The starting design was a nanobody (VHH) modelled against an OmpR/PhoB-type domain-containing protein from Alicyclobacillus.

Starting nanobody: QVQLVESGGGLVQAGGSLRLSCAVSGRTSSITAMGWFRQAPGKEREFVATIVWAFGVTLYADSVKGRFTISRDTAKNMVFLQMNSLKIEDTALYYCAVELRPPGSSIYSKDGEIYWGQGTQVTVSS

Target: MRSGKEILLSDMEFRLLDELFRKRNQIVPTSDLIYALWNTVPTACRANLANLIYRLRNHLGDRSLIVSVHGVGYMLRVSQDYLERIVNQMVTMVVA

In silico complex, binder last:
């Protein structure tokens, strides 16, 4: 067995996540994401974005958080209840 | 092995400001949250602030809301605590904490572990 080293979120993965989180629960168009991440036209980086989404989903550990809308874009789907639970988790673990 | 190193503590007048820093090194592949806790002599360790690593969502103890700000630098695996309008009651040993998850776990499961730094002293004088 090899001791696995989990890959940290890359800078680009964090930047993608930040763009999606800023507009969470709304579809962010592919063109807007490519412009925000690479400052270029959408046709140059569609495969790069798809690969980045794939890696981000895996690193988040819950693939359902990022919804693909074919032909349109991507959405980070997080409820307020979900956010409240995860932000309280460290305090709960320490107190418990 | 995981190591946390706090810095930025010291002596400051009431009303002043300090900025604490904490760097995490070693096995950092699954940071899910970082936070600050504090302990004054003879008291229980208490929560100060936490930040969810992936989303940057924050939570503060009521006693520090509006005065303290937690922030993160994800490229350097660092967390900071900007402490403004300091009061004598803020005097304590301030600890950095990090939550790590096993590879492949949801970042929000109960499988994580908390690791602690050795603390940095903050002393607020009148």
């Amino acid at each position: 067995m090899r001791s696995g080293k989990e890959i940290l979120l890359s800078d680009m993965e964090f930047r993608l996540l930040d763009e999606l989180f800023r507009k969470r629960n709304q579809i962010v168009p592919t063109s807007d994401l490519i412009y925000a991440l690479w400052n270029t036209v959408p046709t140059a980086c569609r495969a790069n974005l798809a690969n980045l989404i794939y890696r981000l989903r895996n690193h988040l550990g819950d693939r359902s958080l990022i919804v693909s809308v074919h032909g349109v874009g991507y959405m980070l789907r997080v409820s307020q209840d979900y956010l409240e639970r995860i932000v309280n988790q460290m305090v709960t673990m320490v107190v418990a | 092995q995981v190591q946390l190193v706090e810095s930025g503590g010291g002596l400051v007048q009431a009303g002043g400001s300090l900025r604490l820093s904490c760097a995490v090194s070693g096995r950092t592949s699954s940071i899910t949250a970082m936070g600050w806790f504090r302990q004054a002599p003879g008291k229980e360790r208490e929560f100060v602030a936490t930040i969810v690593w992936a989303f940057g969502v924050t939570l503060y103890a009521d006693s520090v809301k509006g005065r303290f700000t937690i922030s993160r630098d994800t490229a350097k695996n660092m967390v900071f605590l900007q402490m403004n309008s300091l009061k004598i009651e803020d005097t304590a040993l301030y600890y950095c904490a990090v939550e790590l998850r096993p590879p492949g776990s949801s970042i929000y499961s109960k499988d994580g572990e908390i690791y602690w730094g050795q603390g940095t002293q903050v002393t607020v004088s009148s």

All structures and outcomes here were computed, so statements about binding describe predicted interface quality, untested by experiment. Numbering runs sequentially along each chain and follows no antibody scheme.

The nanobody sat on a largely hydrophobic surface. In CDR2, V52, W53, F55 and V57 covered target F14, L17, F21, L76, I86 and V87. Framework residues F37, F47 and W116 joined A97 and I114 of CDR3 along the target helix bearing M90, V91, M93 and V94. Binder E99 and the backbone of S109 hydrogen-bonded to target Q89, while binder S29 and P103 met target E6 in a loop.

The first candidate was A33T, at a CDR1 alanine that only grazed target M90. Computed binding went up. The threonine packed against M90, and binder T50 gained both a contact with that methionine and a hydrogen bond to the backbone of target V87. Binder F55 also reached target L83. A slightly larger side chain probably filled spare room beside the helix, and this design became the current lead.

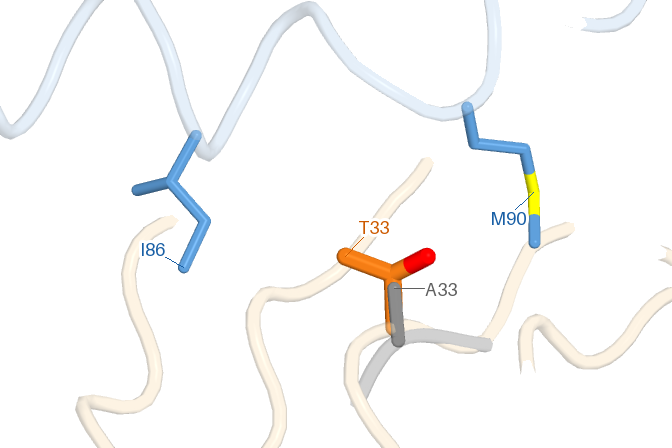
A33T beside target I86 and M90, with the old side chain gray, the new one orange and target residues blue. Only one of the repeated predictions is pictured each time, with dashes for its possible hydrogen bonds; the text follows the consensus of the predictions, so the two can differ.

S29P/S30N replaced two CDR1 serines in faint contact with target I7 and L8. It ranked lower than the current lead. N30 kept both marginal contacts, whereas P29 kept only the one with L8. Proline may have constrained the loop without adding packing, though the two swaps were not separated.

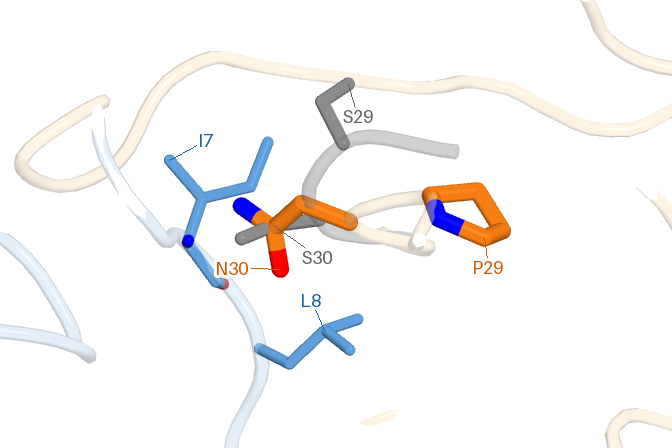
S29P/S30N near target I7 and L8, with the old binder laid onto the new pose.

In L59V/S109T, the CDR2 leucine had rested on target V87 and N88, and the CDR3 serine had lightly touched target Q89. Predicted binding was far weaker. The nanobody could not be placed reliably, leaving no new contacts to read. Shortening the leucine or adding branches close to the backbone could have spoiled the fit.

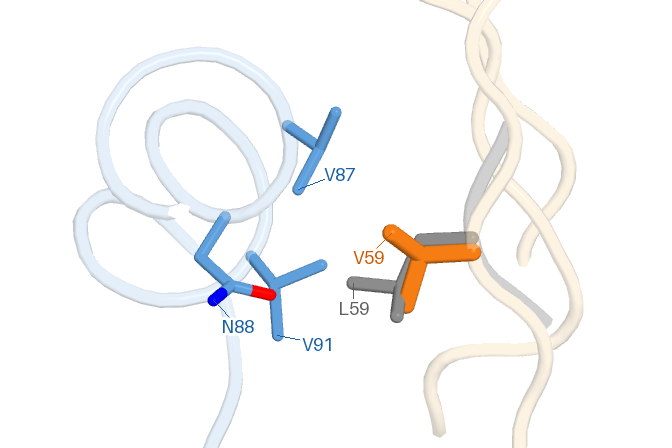
L59V with target V87, N88 and V91.

A54I/E99T changed a CDR2 alanine that scarcely reached target F14, L17 and L60, and a CDR3 glutamate that hydrogen-bonded to target Q89 and lay against M93. This candidate was expected to be a stronger binder. I54 packed on target L8 and L17, while T99 retained the glutamate's partners and added target M90. Binder N77 bonded to the backbone of target E6, and binder Y108 gained target R85 and Q89, although the contacts that T33 and T50 had gained earlier faded. Isoleucine plausibly filled a hydrophobic hollow, and threonine may have suited the methionines better than a charged group did. Both swaps joined A33T in the current lead.

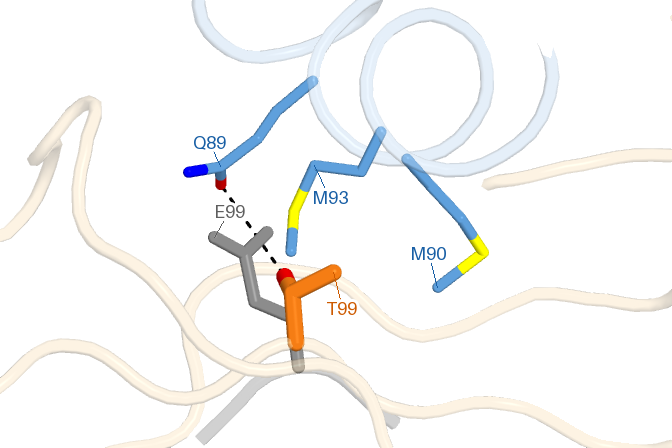
E99T with target Q89, M90 and M93.

Next came S106L/I114F in CDR3, where the serine had skimmed target L60, G61, D62 and Y82 and the isoleucine had packed against target M93. Computed binding fell sharply. L106 met target D62, and F114 spread over target M90, M93 and V94. However, binder T28 and N77 lost their hydrogen bonds to target E6, and binder I54 left target L8. The added bulk may have shifted the nanobody away from that loop.

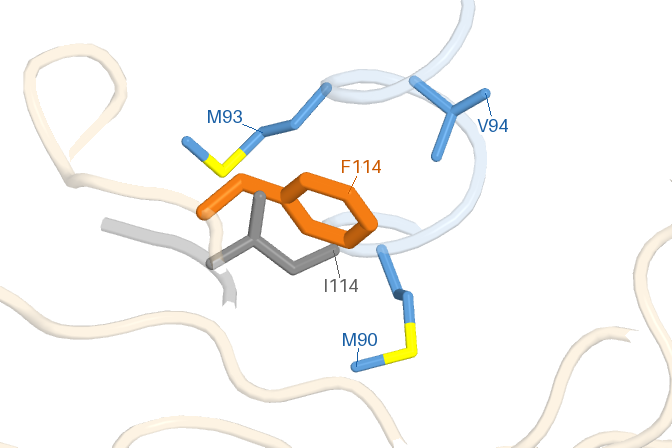
I114F with target M90, M93 and V94.

V52W/S106H altered the same serine along with a CDR2 valine seated on target I86 and V87. It ranked far lower, and no dependable pose emerged. Tryptophan was perhaps too large for the valine's place against the helix, but the histidine could also have contributed.

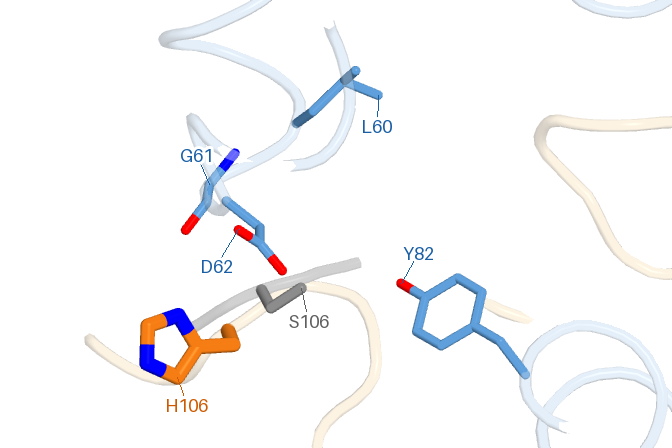
S106H near target L60, G61, D62 and Y82, with the variant laid onto the earlier design's pose.

S106P/I107G changed that lightly engaged serine and its neighbour, which had packed on target L60 and L65 and shared a backbone-to-backbone hydrogen bond with L60. Predicted binding was about the same. P106 brushed target G61, and G107 bonded to the G61 backbone. Binder I54 picked up target L60, and binder T32 bonded to target Q89, possibly offsetting the lost side chain. The current lead was kept.

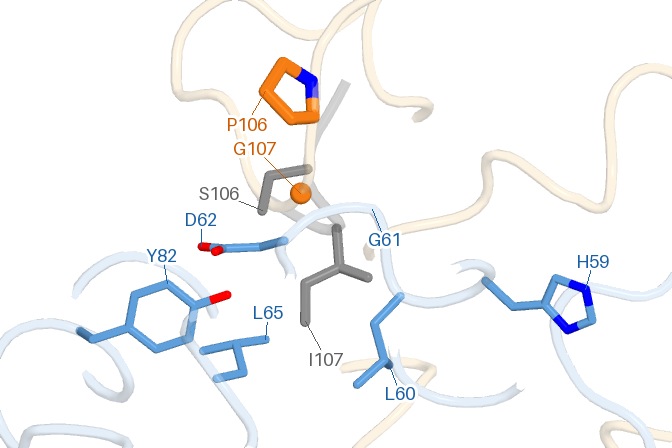
S106P/I107G with target H59, L60, G61, D62, L65 and Y82.

L59W/S109L replaced a leucine now only loosely touching target V87, N88 and V91, and a serine whose backbone bonded to target Q89. The candidate was predicted to bind much more weakly. W59 reached target L83, E84 and V87, but L109 lacked the hydrogen bond. Binder V52 and V57 came off target V87, and binder A97 came off target M90, suggesting that the larger residues disturbed the existing fit along the helix.

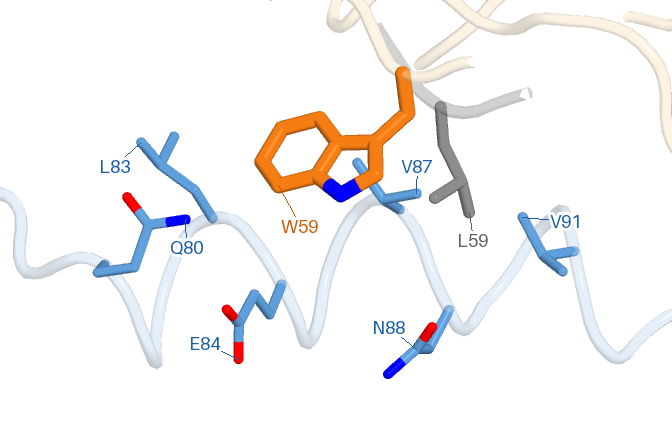
L59W with target Q80, L83, E84, V87, N88 and V91.

Two aromatics changed in F55Y/Y108W. F55 had nestled among target L17, F21, L76 and L83, and Y108 had lain along target Y82, R85, I86 and Q89. Computed binding dropped steeply, with no trustworthy placement to inspect. Burying a hydroxyl in a nonpolar pocket could have been costly, as could widening the ring at 108.

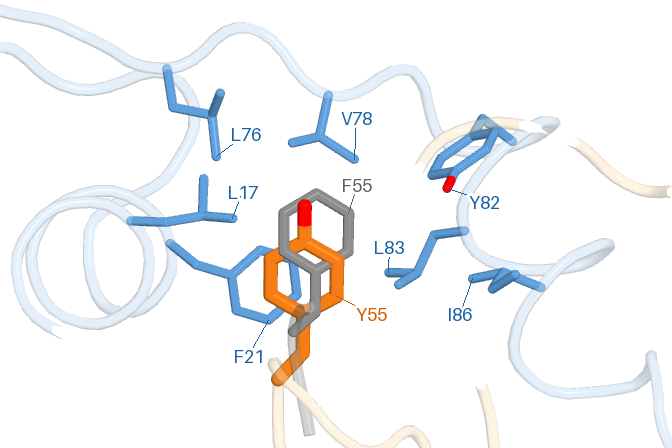
F55Y with target L17, F21, L76, V78, Y82, L83 and I86.

T99F exchanged the threonine that bonded to target Q89 and contacted M90 and M93. It was expected to be a much weaker binder. The ring lay against Q89 and M93 but could not supply the hydrogen bond. Elsewhere, binder T28 lost its bonds to target E6, and binder I54 lost target L8. The position seemed to favor a polar partner for the glutamine, which both glutamate and threonine had provided.

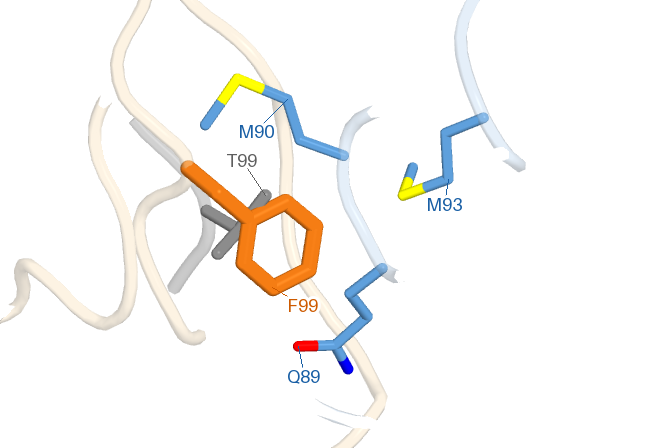
T99F with target Q89, M90 and M93.

T28A/I107Y paired swaps in CDR1 and CDR3. The threonine had packed against and hydrogen-bonded to target E6, while the isoleucine had contacted target L60 and L65. This candidate was predicted to bind more tightly. A28 still touched E6, without the hydrogen bonds. Y107 preserved the backbone bond to L60 and packed on target L8 and I86. Bridging those two parts of the target may have helped, though neither swap was tested alone. Both were carried into the current lead.

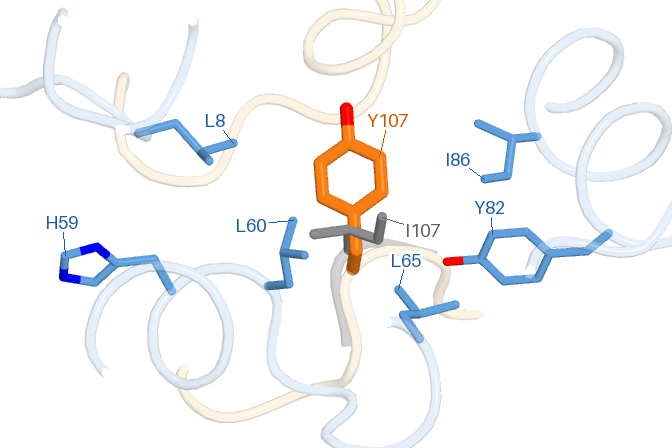
I107Y with target L8, H59, L60, L65, Y82 and I86.

Y108W was then made alone, at the tyrosine lying along target Y82, R85, I86 and Q89. It ranked far below the current lead. Tryptophan held only Y82 and I86. Binder W53 and I54 also lost target L8, and binder N77 lost its bond to target E6. The broader ring apparently fitted this helix poorly, which could explain at least part of the F55Y/Y108W result.

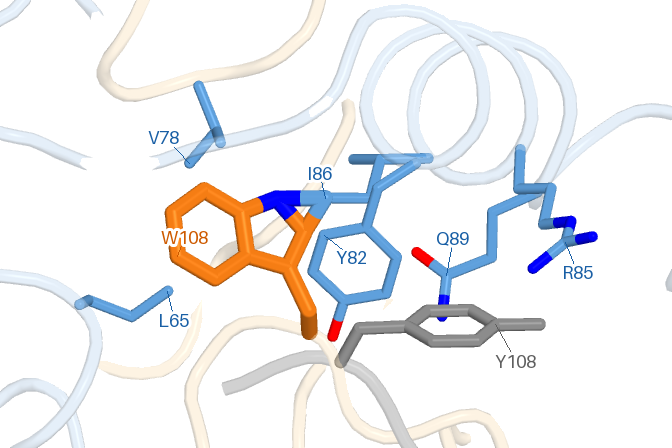
Y108W with target L65, V78, Y82, R85, I86 and Q89.

R27K/S105G involved a CDR1 arginine whose backbone bonded to target E6 and a CDR3 serine at the fringe of target L60 and G61. Predicted binding was much weaker. K27 merely brushed E6, and G105 scarcely met G61. Binder N77 lost its E6 bond too, and binder W53 and I54 left target L8. Altered loop shape was one possibility, but the contacts did not explain why such modest swaps reached so far.

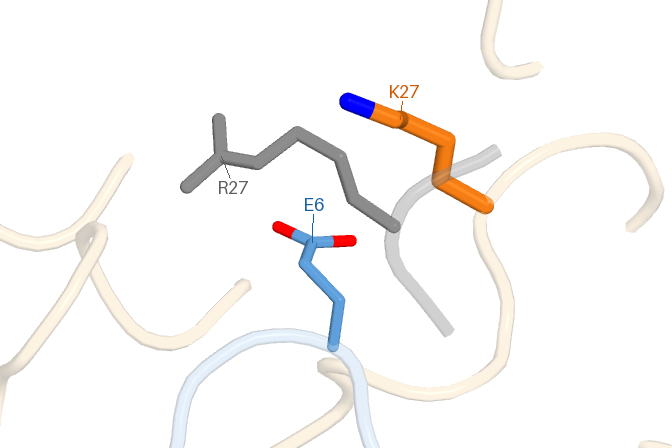
R27K with target E6.

In T33K/Y107F, the threonine had been in slight contact with target I86, Q89 and M90, and the tyrosine had spanned target L8 and I86. Computed binding went down a long way, and the pose was uncertain. A long, charged lysine probably suited the hydrophobic helix face badly, although loss of the tyrosine hydroxyl could not be excluded as a cause.

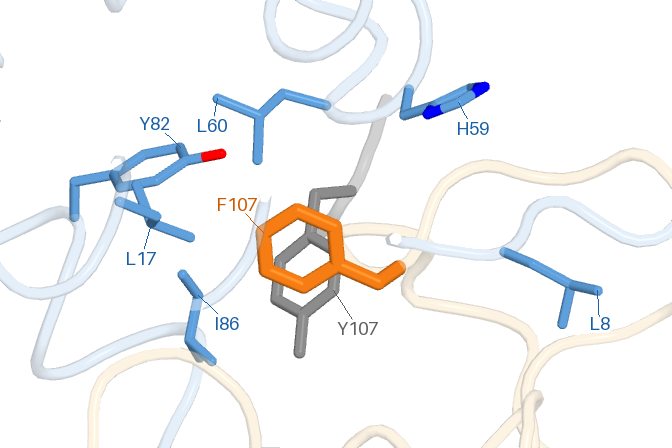
Y107F with target L8, L17, H59, L60, Y82 and I86.

T32I changed a CDR1 threonine that just reached target I86 and Q89. The candidate ranked far lower. Isoleucine packed on Q89, but the hydrogen bonds from binder R101 and Y107 to the backbone of target H59 and L60, respectively, disappeared, as did the contact of binder W53 with target L8. The extra bulk may have displaced the neighbouring loops.

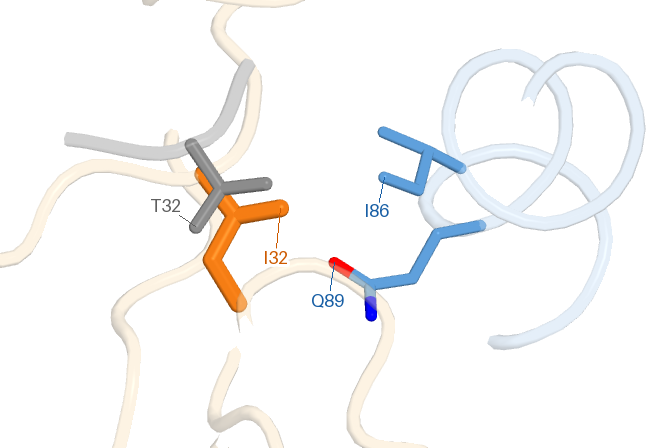
T32I with target I86 and Q89.

I54F replaced the CDR2 isoleucine, by now surrounded by target L8, F14, L17 and L60. It was predicted to bind more weakly. Phenylalanine kept the last three and traded L8 for target L9 and H59. Binder W53 also lost L8, and binder N77 and T99 lost their bonds to target E6 and Q89. The hollow seemed to accept a ring only at the expense of other contacts.

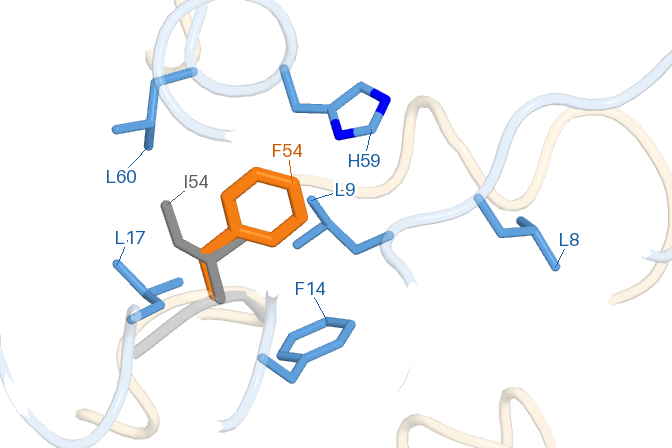
I54F with target L8, L9, F14, L17, H59 and L60.

W53N exchanged the CDR2 tryptophan that leaned on target L8. Predicted binding was far weaker. Asparagine only grazed target F14, binder I54 slipped off L8, and binder N77 and R101 lost their bonds to the backbone of target E6 and L60. A small polar residue probably could not replace the broad nonpolar surface of the indole.

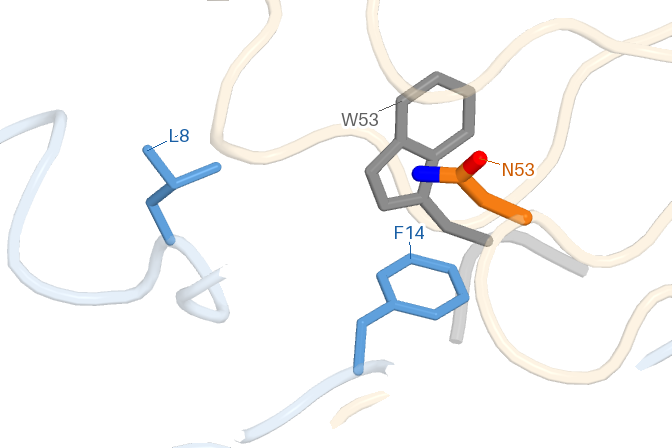
W53N with target L8 and F14.

G35V added a side chain at the end of CDR1, where glycine had hardly touched target M90. This candidate was expected to be a far weaker binder. With no reliable pose, the reason stayed uncertain, but valine may have taken space needed by the methionine or by the nanobody's own residues.

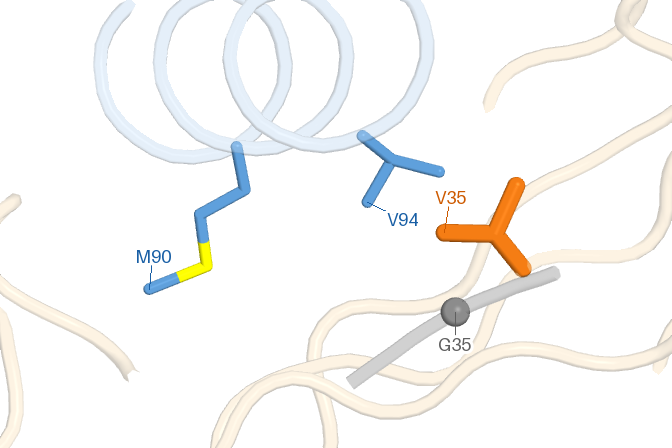
G35V with target M90 and V94.

The best design overall was T28A/A33T/A54I/E99T/I107Y. It ranked far higher than the start, and its interface was predicted with confidence.

Final nanobody: QVQLVESGGGLVQAGGSLRLSCAVSGRASSITTMGWFRQAPGKEREFVATIVWIFGVTLYADSVKGRFTISRDTAKNMVFLQMNSLKIEDTALYYCAVTLRPPGSSYYSKDGEIYWGQGTQVTVSS

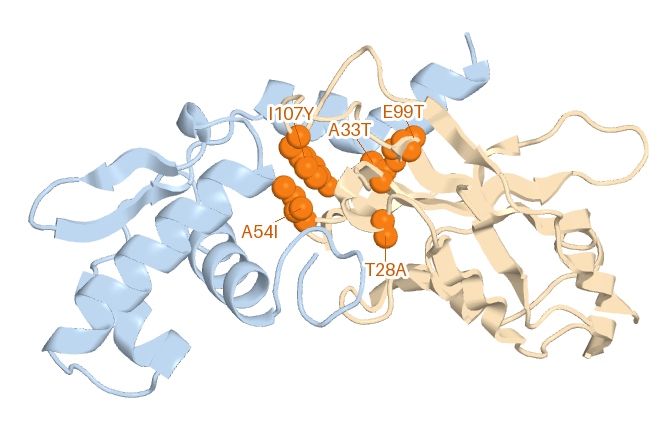
The whole final complex, with the target pale blue, the binder pale orange and side chains that differ from the start as orange spheres.

The predictions favored a binder that covered this target's hydrophobic surface with closely sized side chains. In CDR2, that meant tryptophan at 53 against target L8, isoleucine at 54 among target L8, F14, L17 and L60, phenylalanine at 55 among target L17, F21, L76 and L83, and valines at 52 and 57 against target V87. Framework aromatics F37, F47 and W116, with A97 and I114, covered the target helix from M90 to V94. In CDR3, the preferred arrangement had a compact hydrogen-bonding residue at 99 for target Q89, tyrosine at 107 between target L8 and I86, and tyrosine at 108 along the helix. Hydrogen bonds tied binder R27 and N77 to target E6, and binder R101 and Y107 to the target backbone at H59 and L60.

The predictions disfavored extra bulk at binder positions 32, 35 and 108, phenylalanine at 54 or 99, and a small polar residue at 53. Lysine at 33 and larger residues at 52, 55, 59, 109 and 114 were also suspect, though tried only in paired swaps. New local packing generally did not raise computed binding when the nanobody also lost its hold on target L8 and its hydrogen bonds to target E6.